Q: The target is UPF0102 protein SAMN02745168_0660, from Eubacteriales: MNKKLAGRWGEAQTAAWLRDRGWEILGANYRTRFGEVDLIASDGKFIAFVEVKLRKSAAFASAAEAVDRRKQARIRTCAELYLSVNDCSLQPRFDVAELYGEGPGTPCTIRYIEDAF

The starting nanobody, numbered sequentially along its chain, is: EVQLVESGGGVVQPGRSLRLSCAASGFTISDYSMHWVRQAPGKGLEWIGNIYEAGFTKYNPSLKSLVTISRDDSTNTLYLQMNSLRAEDTAIYYCARPAPGSLGHGNVDELDYWGKGTLVTVSS

Computed backbone of the complex, before any changes:
């Protein structure tokens, strides 16, 4: 399966999952010279900067530590830029969505980790 | 232990400029989002702005043209430059820090560590 298509599928599934729970998607694939944030979402109280990870098995991908420290720093820097240029007073949060599935046309499950880093 | 000590307050004439300092100890200032907040006599707390870990700044829109936040990582010191001071700028000025990992936000609810404040009086 094409990694780019799998990534987009994963982000779309996570966005739908968040919308079902009352979150608004504010942005997707927010790219800067410092890095990229997969999803930006709000529930009216928090603004969440979400990293989406596609996994084959829950047994192998249970730890949020899978987002390495260098990538965490890049995501934080992107979030700071977003917050500095947008009129937003919501409480920032960094979340990880772990998706377990084989891709488009198959069922998937999501383990959503709030305040992952 | 975390400490924040503001200085540079005092009596200043309208139209003048003033720079406040906030000396931080017990942590590295560039690892945190650092904030300035003020409280005028008889008023609530008013968020002024912040400088993020990577150095981006954000300001209260009503104060944006009048203030500049900066920091000096080598001295672990946060600064607030205020220009064209008015009587309504009379207040106690605080520096503040959120909990580790938090960036804080445009109100004061997520700021856990505060200095004791420095009084600025704008008076002729």
């Amino acid at each position: 399966m094409n990694k780019k298509l799998a990534g987009r599928w994963g982000e779309a599934q996570t966005a739908a999952w968040l919308r079902d729970r009352g979150w608004e998607i504010l942005g997707a694939n927010y790219r800067t010279r410092f890095g990229e944030v997969d999803l930006i979402a709000s529930d009216g109280k928090f603004i969440a900067f979400v990293e989406v990870k596609l996994r084959k098995s829950a047994a192998f991908a249970s730890a949020a530590e899978a987002v390495d420290r260098r990538k965490q720093a890049r995501i934080r820097t992107c979030a700071e830029l977003y917050l500095s240029v947008n009129d937003c007073s919501l409480q920032p949060r960094f979340d990880v969505a772990e998706l377990y599935g084989e891709g488009p046309g198959t069922p998937c499950t999501i383990r959503y980790i709030e305040d992952a880093f | 232990e975390v400490q924040l000590v503001e200085s540079g307050g005092g009596v200043v004439q309208p139209g003048r400029s003033l720079r406040l300092s906030c000396a931080a100890s017990g942590f590295t200032i560039s690892d945190y989002s650092m904030h300035w907040v003020r409280q005028a006599p008889g008023k609530g707390l008013e968020w002024i702005g912040n400088i993020y870990e990577a150095g981006f700044t954000k300001y209260n829109p009503s104060l944006k043209s009048l203030v500049t936040i900066s920091r000096d990582d080598s001295t672990n010191t946060l600064y607030l430059q205020m220009n064209s001071l008015r009587a309504e700028d009379t207040a106690i000025y605080y520096c503040a820090r959120p909990a580790p990992g938090s960036l804080g936000h445009g109100n004061v609810d997520e700021l856990d560590y505060w200095g004791k404040g420095t009084l600025v009086t704008v008076s002729s």

A: All structures and outcomes here are computed predictions, with no experimental confirmation.

Q: What does changing the binder's serine 102 to arginine do?

A: Ser102, in CDR3, has no stable contact with the target. The replacement is expected to enhance affinity, and this variant becomes the incumbent. Arg102 forms a salt bridge with target Asp115, probably helped by its long reach. Binder Ala54 and Phe56 also gain packing against target Thr77.

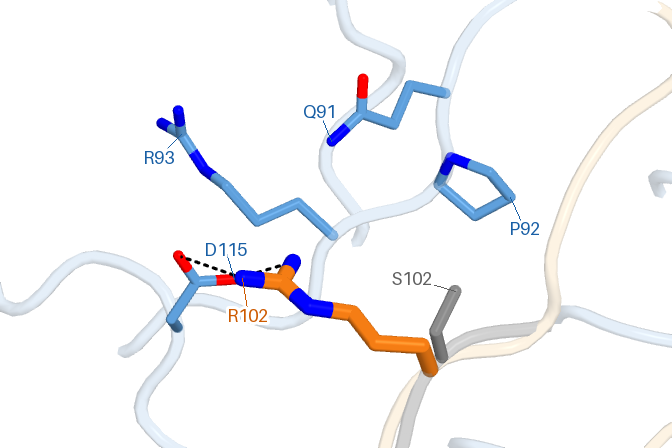
Serine 102 (gray) to arginine (orange), with target Gln91, Pro92, Arg93 and Asp115 in blue. In every panel, a dashed line is a polar contact in that particular model; only those that persist from model to model count as bonds in the text.

Q: What about glutamate 53 to tyrosine with glutamate 110 to threonine?

A: Glu53, in CDR2, pairs with target Arg76 but lies near the like-charged Glu80. Glu110, in CDR3, packs against and hydrogen-bonds to target Gln91. The variant is a far poorer predicted binder. It cannot be placed reliably on the target, so contacts offer no explanation.

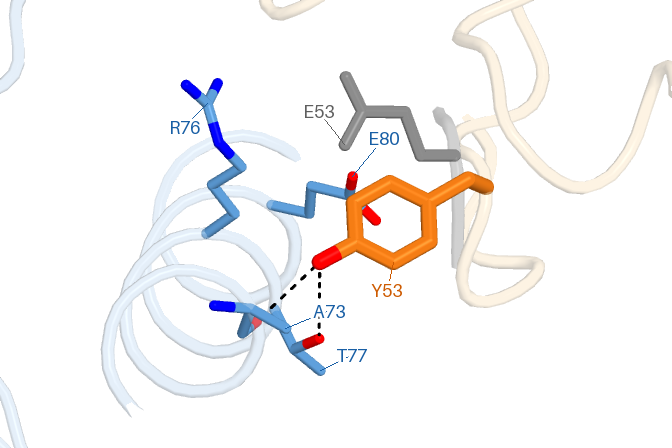
Glutamate 53 to tyrosine, with target Ala73, Arg76, Thr77 and Glu80.

Q: And glutamate 110 to leucine on its own?

A: Replacing this partner of target Gln91 is expected to reduce affinity. Leu110 still rests against Gln91, but its side chain cannot hydrogen-bond, and binder His105 loses its packing there too. This suggests that the glutamine's amide prefers a polar neighbor.

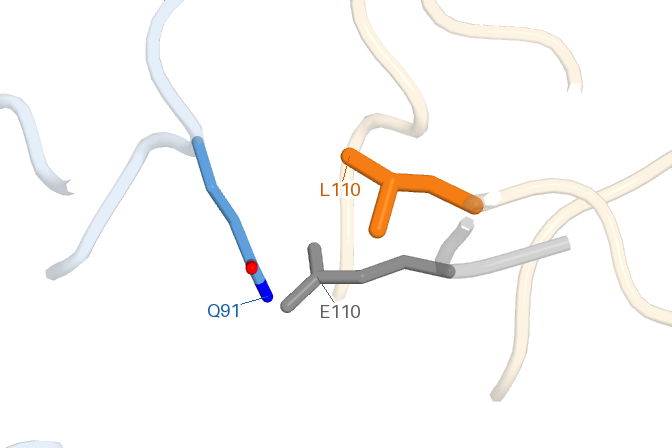
Glutamate 110 to leucine, with target Gln91.

Q: How does glycine 104 to valine fare?

A: Gly104, in CDR3, only grazes target Pro92. The replacement is expected to reduce affinity sharply. Val104 brushes target Gln91, and other contacts shift: binder Lys58 loses its hydrogen bond to the backbone of target Cys88, and binder Phe56 leaves target Thr77. Accommodating valine may disturb how this loop sits.

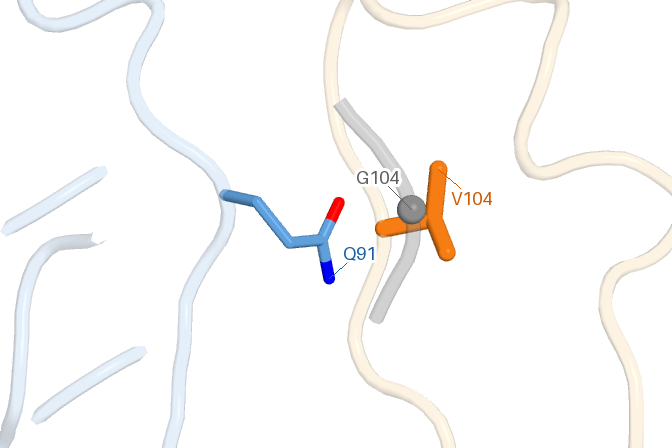
Glycine 104 to valine, with target Gln91.

Q: What happens with phenylalanine 56 to histidine plus histidine 105 to phenylalanine?

A: Phe56, in CDR2, lies against target Phe34, Thr77, Glu80 and Leu81, and His105, in CDR3, against target Leu90, Gln91 and Pro92. The result is a much poorer predicted binder, with no dependable binding position. A polar ring may suit the oily patch at target Phe34 and Leu81 badly, but either replacement could be responsible.

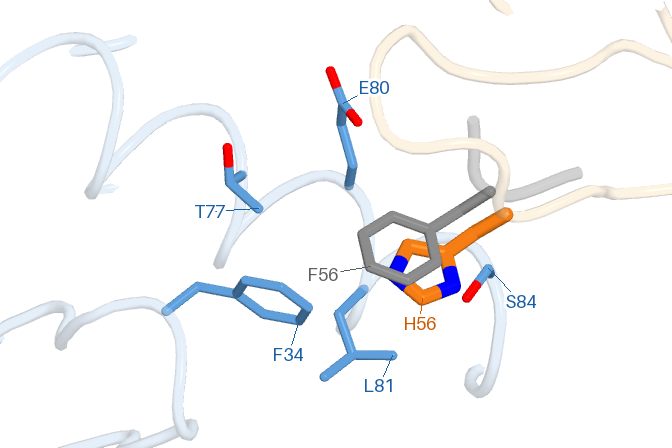
Phenylalanine 56 to histidine, with target Phe34, Thr77, Glu80, Leu81 and Ser84.

Q: And glutamate 53 to alanine with histidine 105 to asparagine?

A: Glu53 still pairs with target Arg76 near Glu80, and His105 lies along target Leu90 to Pro92. This variant is a better predicted binder, and both replacements are carried forward. Asn105 hydrogen-bonds to the backbone of target Cys88 and Leu90 and packs against Ser89 and Pro92. Ala53 gives up the salt bridge but also sheds the repulsion. Either the new bonds or the removed charge could explain the gain.

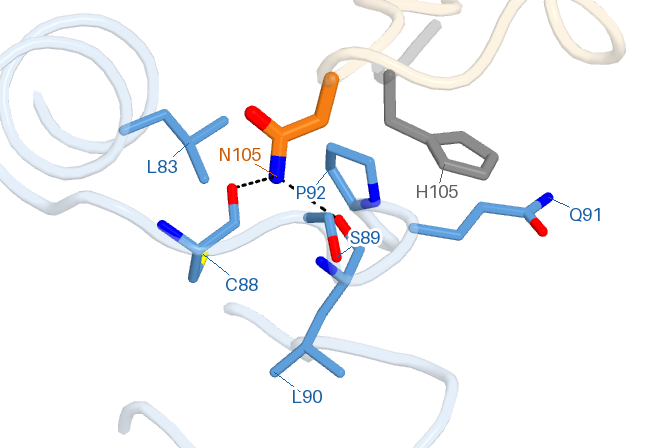
Histidine 105 to asparagine, with target Leu83 and Cys88 through Pro92.

Q: What does glycine 104 to threonine do?

A: Gly104 still just skims target Pro92. Predicted affinity is about unchanged, so the incumbent stays. Thr104 lightly touches target Leu83 and Pro92. Its binder neighbors gain packing on that leucine, perhaps offsetting losses that include the Arg102 salt bridge. Threonine is about as large as valine, so size alone cannot explain their different outcomes; polarity or the changed incumbent may matter.

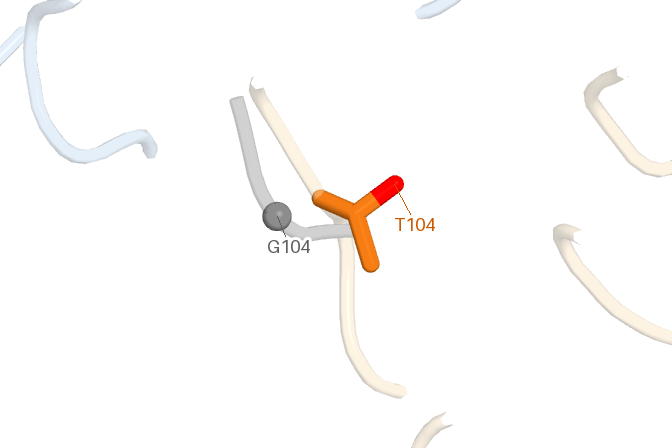
Glycine 104 to threonine, with no target residue near enough to draw.

Q: How about asparagine 105 to alanine with glutamate 110 to leucine?

A: Asn105 bonds to the backbone of target Cys88 and Leu90, while Glu110 now simply packs against target Gln91. Together the replacements are expected to reduce affinity. Leu110 keeps that packing, but Ala105 retains only target Pro92. The lost hydrogen bonds are a plausible cause, though Leu110 is also unfavorable alone in the earlier variant.

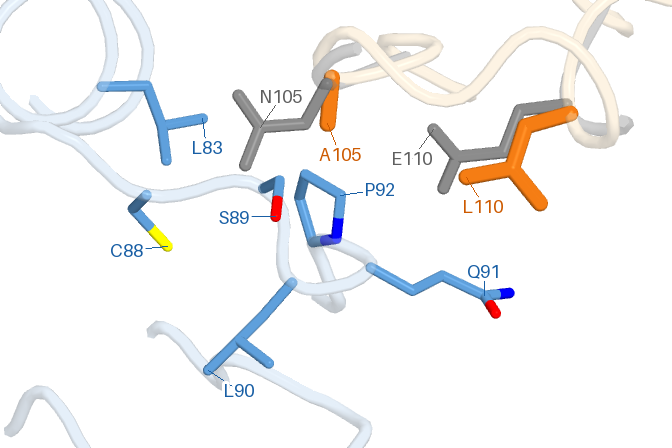
Asparagine 105 to alanine and glutamate 110 to leucine, with target Leu83 and Cys88 through Pro92.

Q: And alanine 54 to histidine?

A: Ala54, in CDR2, hydrogen-bonds through its backbone to target Glu80. Histidine makes a poorer predicted binder. It keeps that bond and adds packing and hydrogen bonds with target Thr77 and Glu80, so the contacts do not explain the decline.

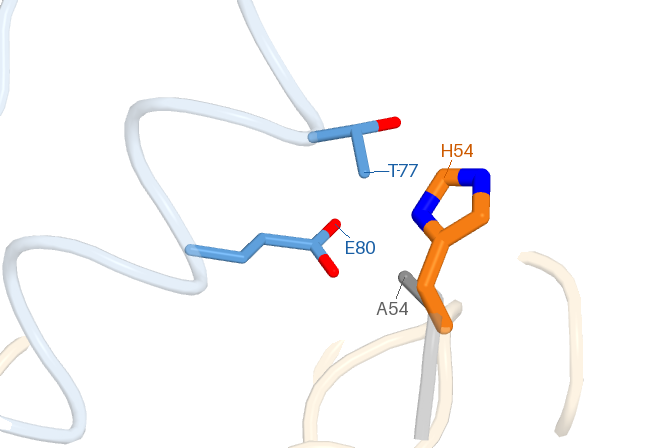
Alanine 54 to histidine, with target Thr77 and Glu80.

Q: What comes of tyrosine 52 to glutamate with phenylalanine 56 to leucine?

A: Both CDR2 rings cover a target helix: Tyr52 meets its Glu80, Leu83 and Ser84, and Phe56 its Glu80 and Leu81, plus nearby target Phe34. A large reduction in affinity is expected, and no trustworthy complex emerges. Losing the rings, or putting a negative charge near target Glu80, may be the cause.

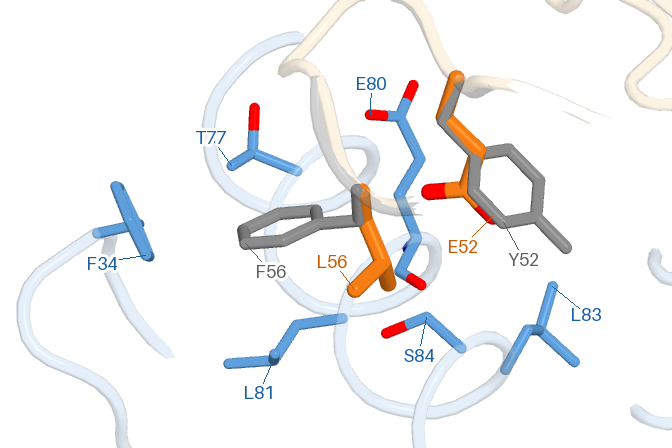
Tyrosine 52 to glutamate and phenylalanine 56 to leucine, laid onto the earlier design's pose, with target Phe34, Thr77, Glu80, Leu81, Leu83 and Ser84.

Q: What about tyrosine 52 to phenylalanine with threonine 57 to asparagine?

A: Tyr52 has those same helix contacts, while Thr57, also in CDR2, grazes target Ser84. The pair is expected to enhance affinity and joins the incumbent. Both new residues keep their predecessors' contacts, and binder Asn105 gains packing against target Leu83. The ring seems sufficient without its hydroxyl, though the contacts say little about the gain.

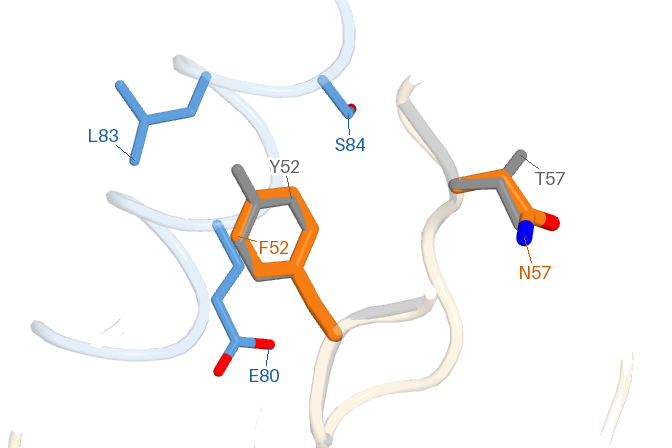
Tyrosine 52 to phenylalanine and threonine 57 to asparagine, with target Glu80, Leu83 and Ser84.

Q: And alanine 53 to glutamine with asparagine 105 to tyrosine?

A: Ala53 scarcely meets target Glu80, while Asn105 bonds to target Cys88 and Leu90 amid Leu83, Ser89 and Pro92. This is a far poorer predicted binder. Gln53 gains a backbone hydrogen bond to target Glu80, but Tyr105 loses the bond to target Leu90. Binder Lys58 also loses its bond to target Cys88, and binder Leu103 its packing on target Glu80, possibly through crowding by the ring.

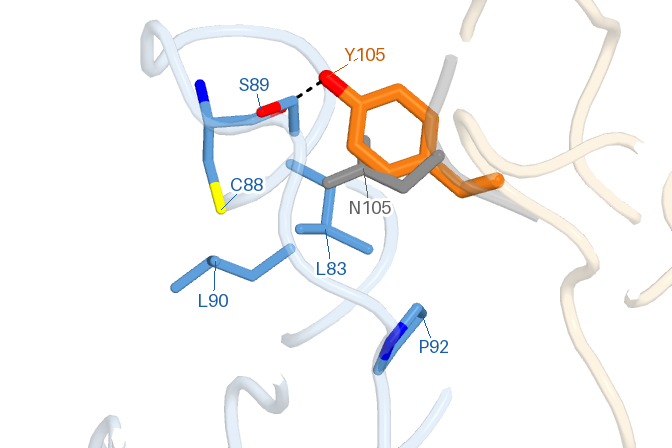
Asparagine 105 to tyrosine, with target Leu83, Cys88, Ser89, Leu90 and Pro92.

Q: How does asparagine 57 to threonine with aspartate 109 to lysine fare?

A: Asn57 brushes target Ser84, and Asp109, in CDR3, has no lasting contact. Expected affinity stays about level, and the incumbent remains. Thr57 brushes the same serine, and Lys109 finds no steady partner. Tolerance of the restored threonine hints that Phe52 accounts for the earlier gain.

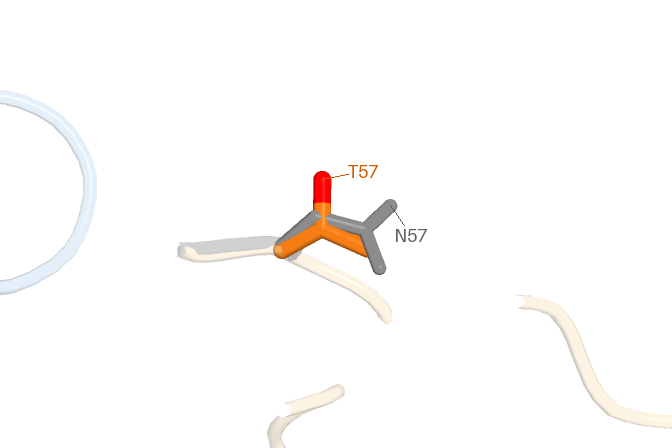
Asparagine 57 to threonine, with no target residue near enough to draw.

Q: What does asparagine 105 to tryptophan do?

A: Asn105 holds the target backbone at Cys88 and Leu90. Tryptophan is expected to reduce affinity greatly. Like tyrosine, it packs against the target loop but misses the Leu90 bond, with the same losses at binder Lys58 and Leu103. As a lone replacement, it strengthens the inference that a bulky ring fits badly here.

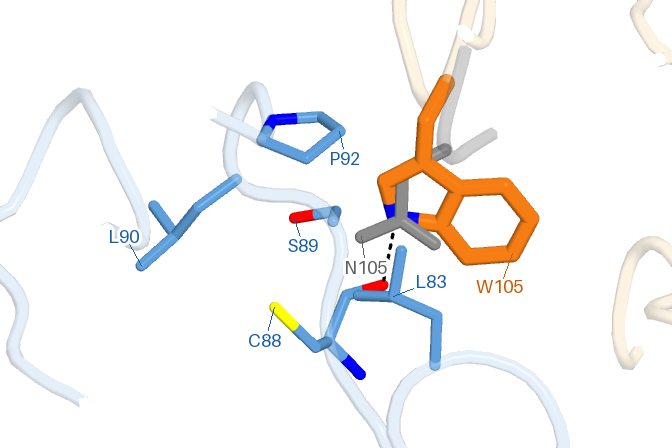
Asparagine 105 to tryptophan, with target Leu83, Cys88, Ser89, Leu90 and Pro92.

Q: And leucine 103 to asparagine?

A: Leu103, in CDR3, nestles against target Glu80, Pro92 and Phe94. The variant is a much poorer predicted binder. Asn103 keeps only the proline contact, probably because a polar amide is ill suited to this largely hydrophobic spot.

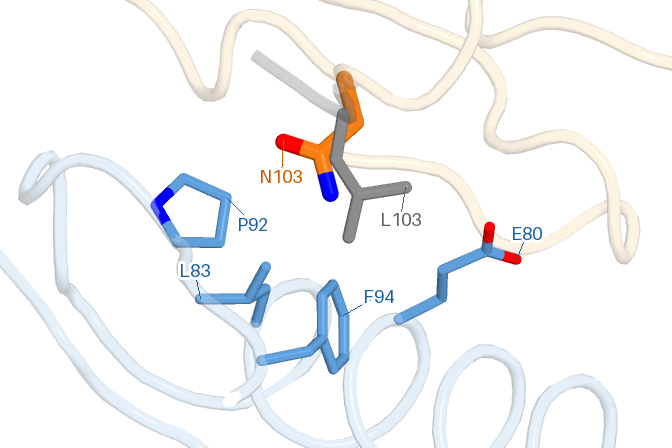
Leucine 103 to asparagine, with target Glu80, Leu83, Pro92 and Phe94.

Q: Which design is best overall?

A: The incumbent, carrying Phe52, Ala53, Asn57, Arg102 and Asn105, is a far better predicted binder than the start: EVQLVESGGGVVQPGRSLRLSCAASGFTISDYSMHWVRQAPGKGLEWIGNIFAAGFNKYNPSLKSLVTISRDDSTNTLYLQMNSLRAEDTAIYYCARPAPGRLGNGNVDELDYWGKGTLVTVSS

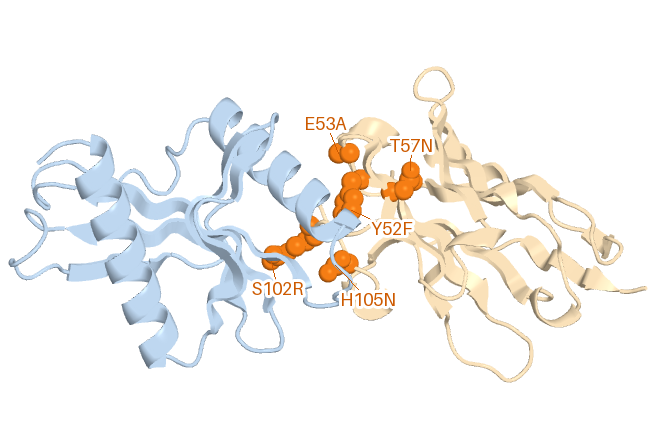
The whole final complex, with the target pale blue, the binder pale orange and side chains that differ from the start as orange spheres.

Q: What does this target want from a binder?

A: The predictions favor nonpolar aromatic rings at binder positions 52 and 56 against the target helix, and a hydrophobic residue at 103 against target Pro92 and Phe94. They also favor arginine at binder position 102 to reach target Asp115, a compact amide at 105 to bond with the target loop's backbone, and glutamate over leucine at 110. Binder Ala54, Lys58 and Gly101 supply further hydrogen bonds, though no variant replaces the latter two.

They disfavor bulky rings at binder position 105, asparagine at 103, histidine at 54 and valine at 104. Negative charge near target Glu80 also looks best avoided, although that evidence comes only from paired replacements.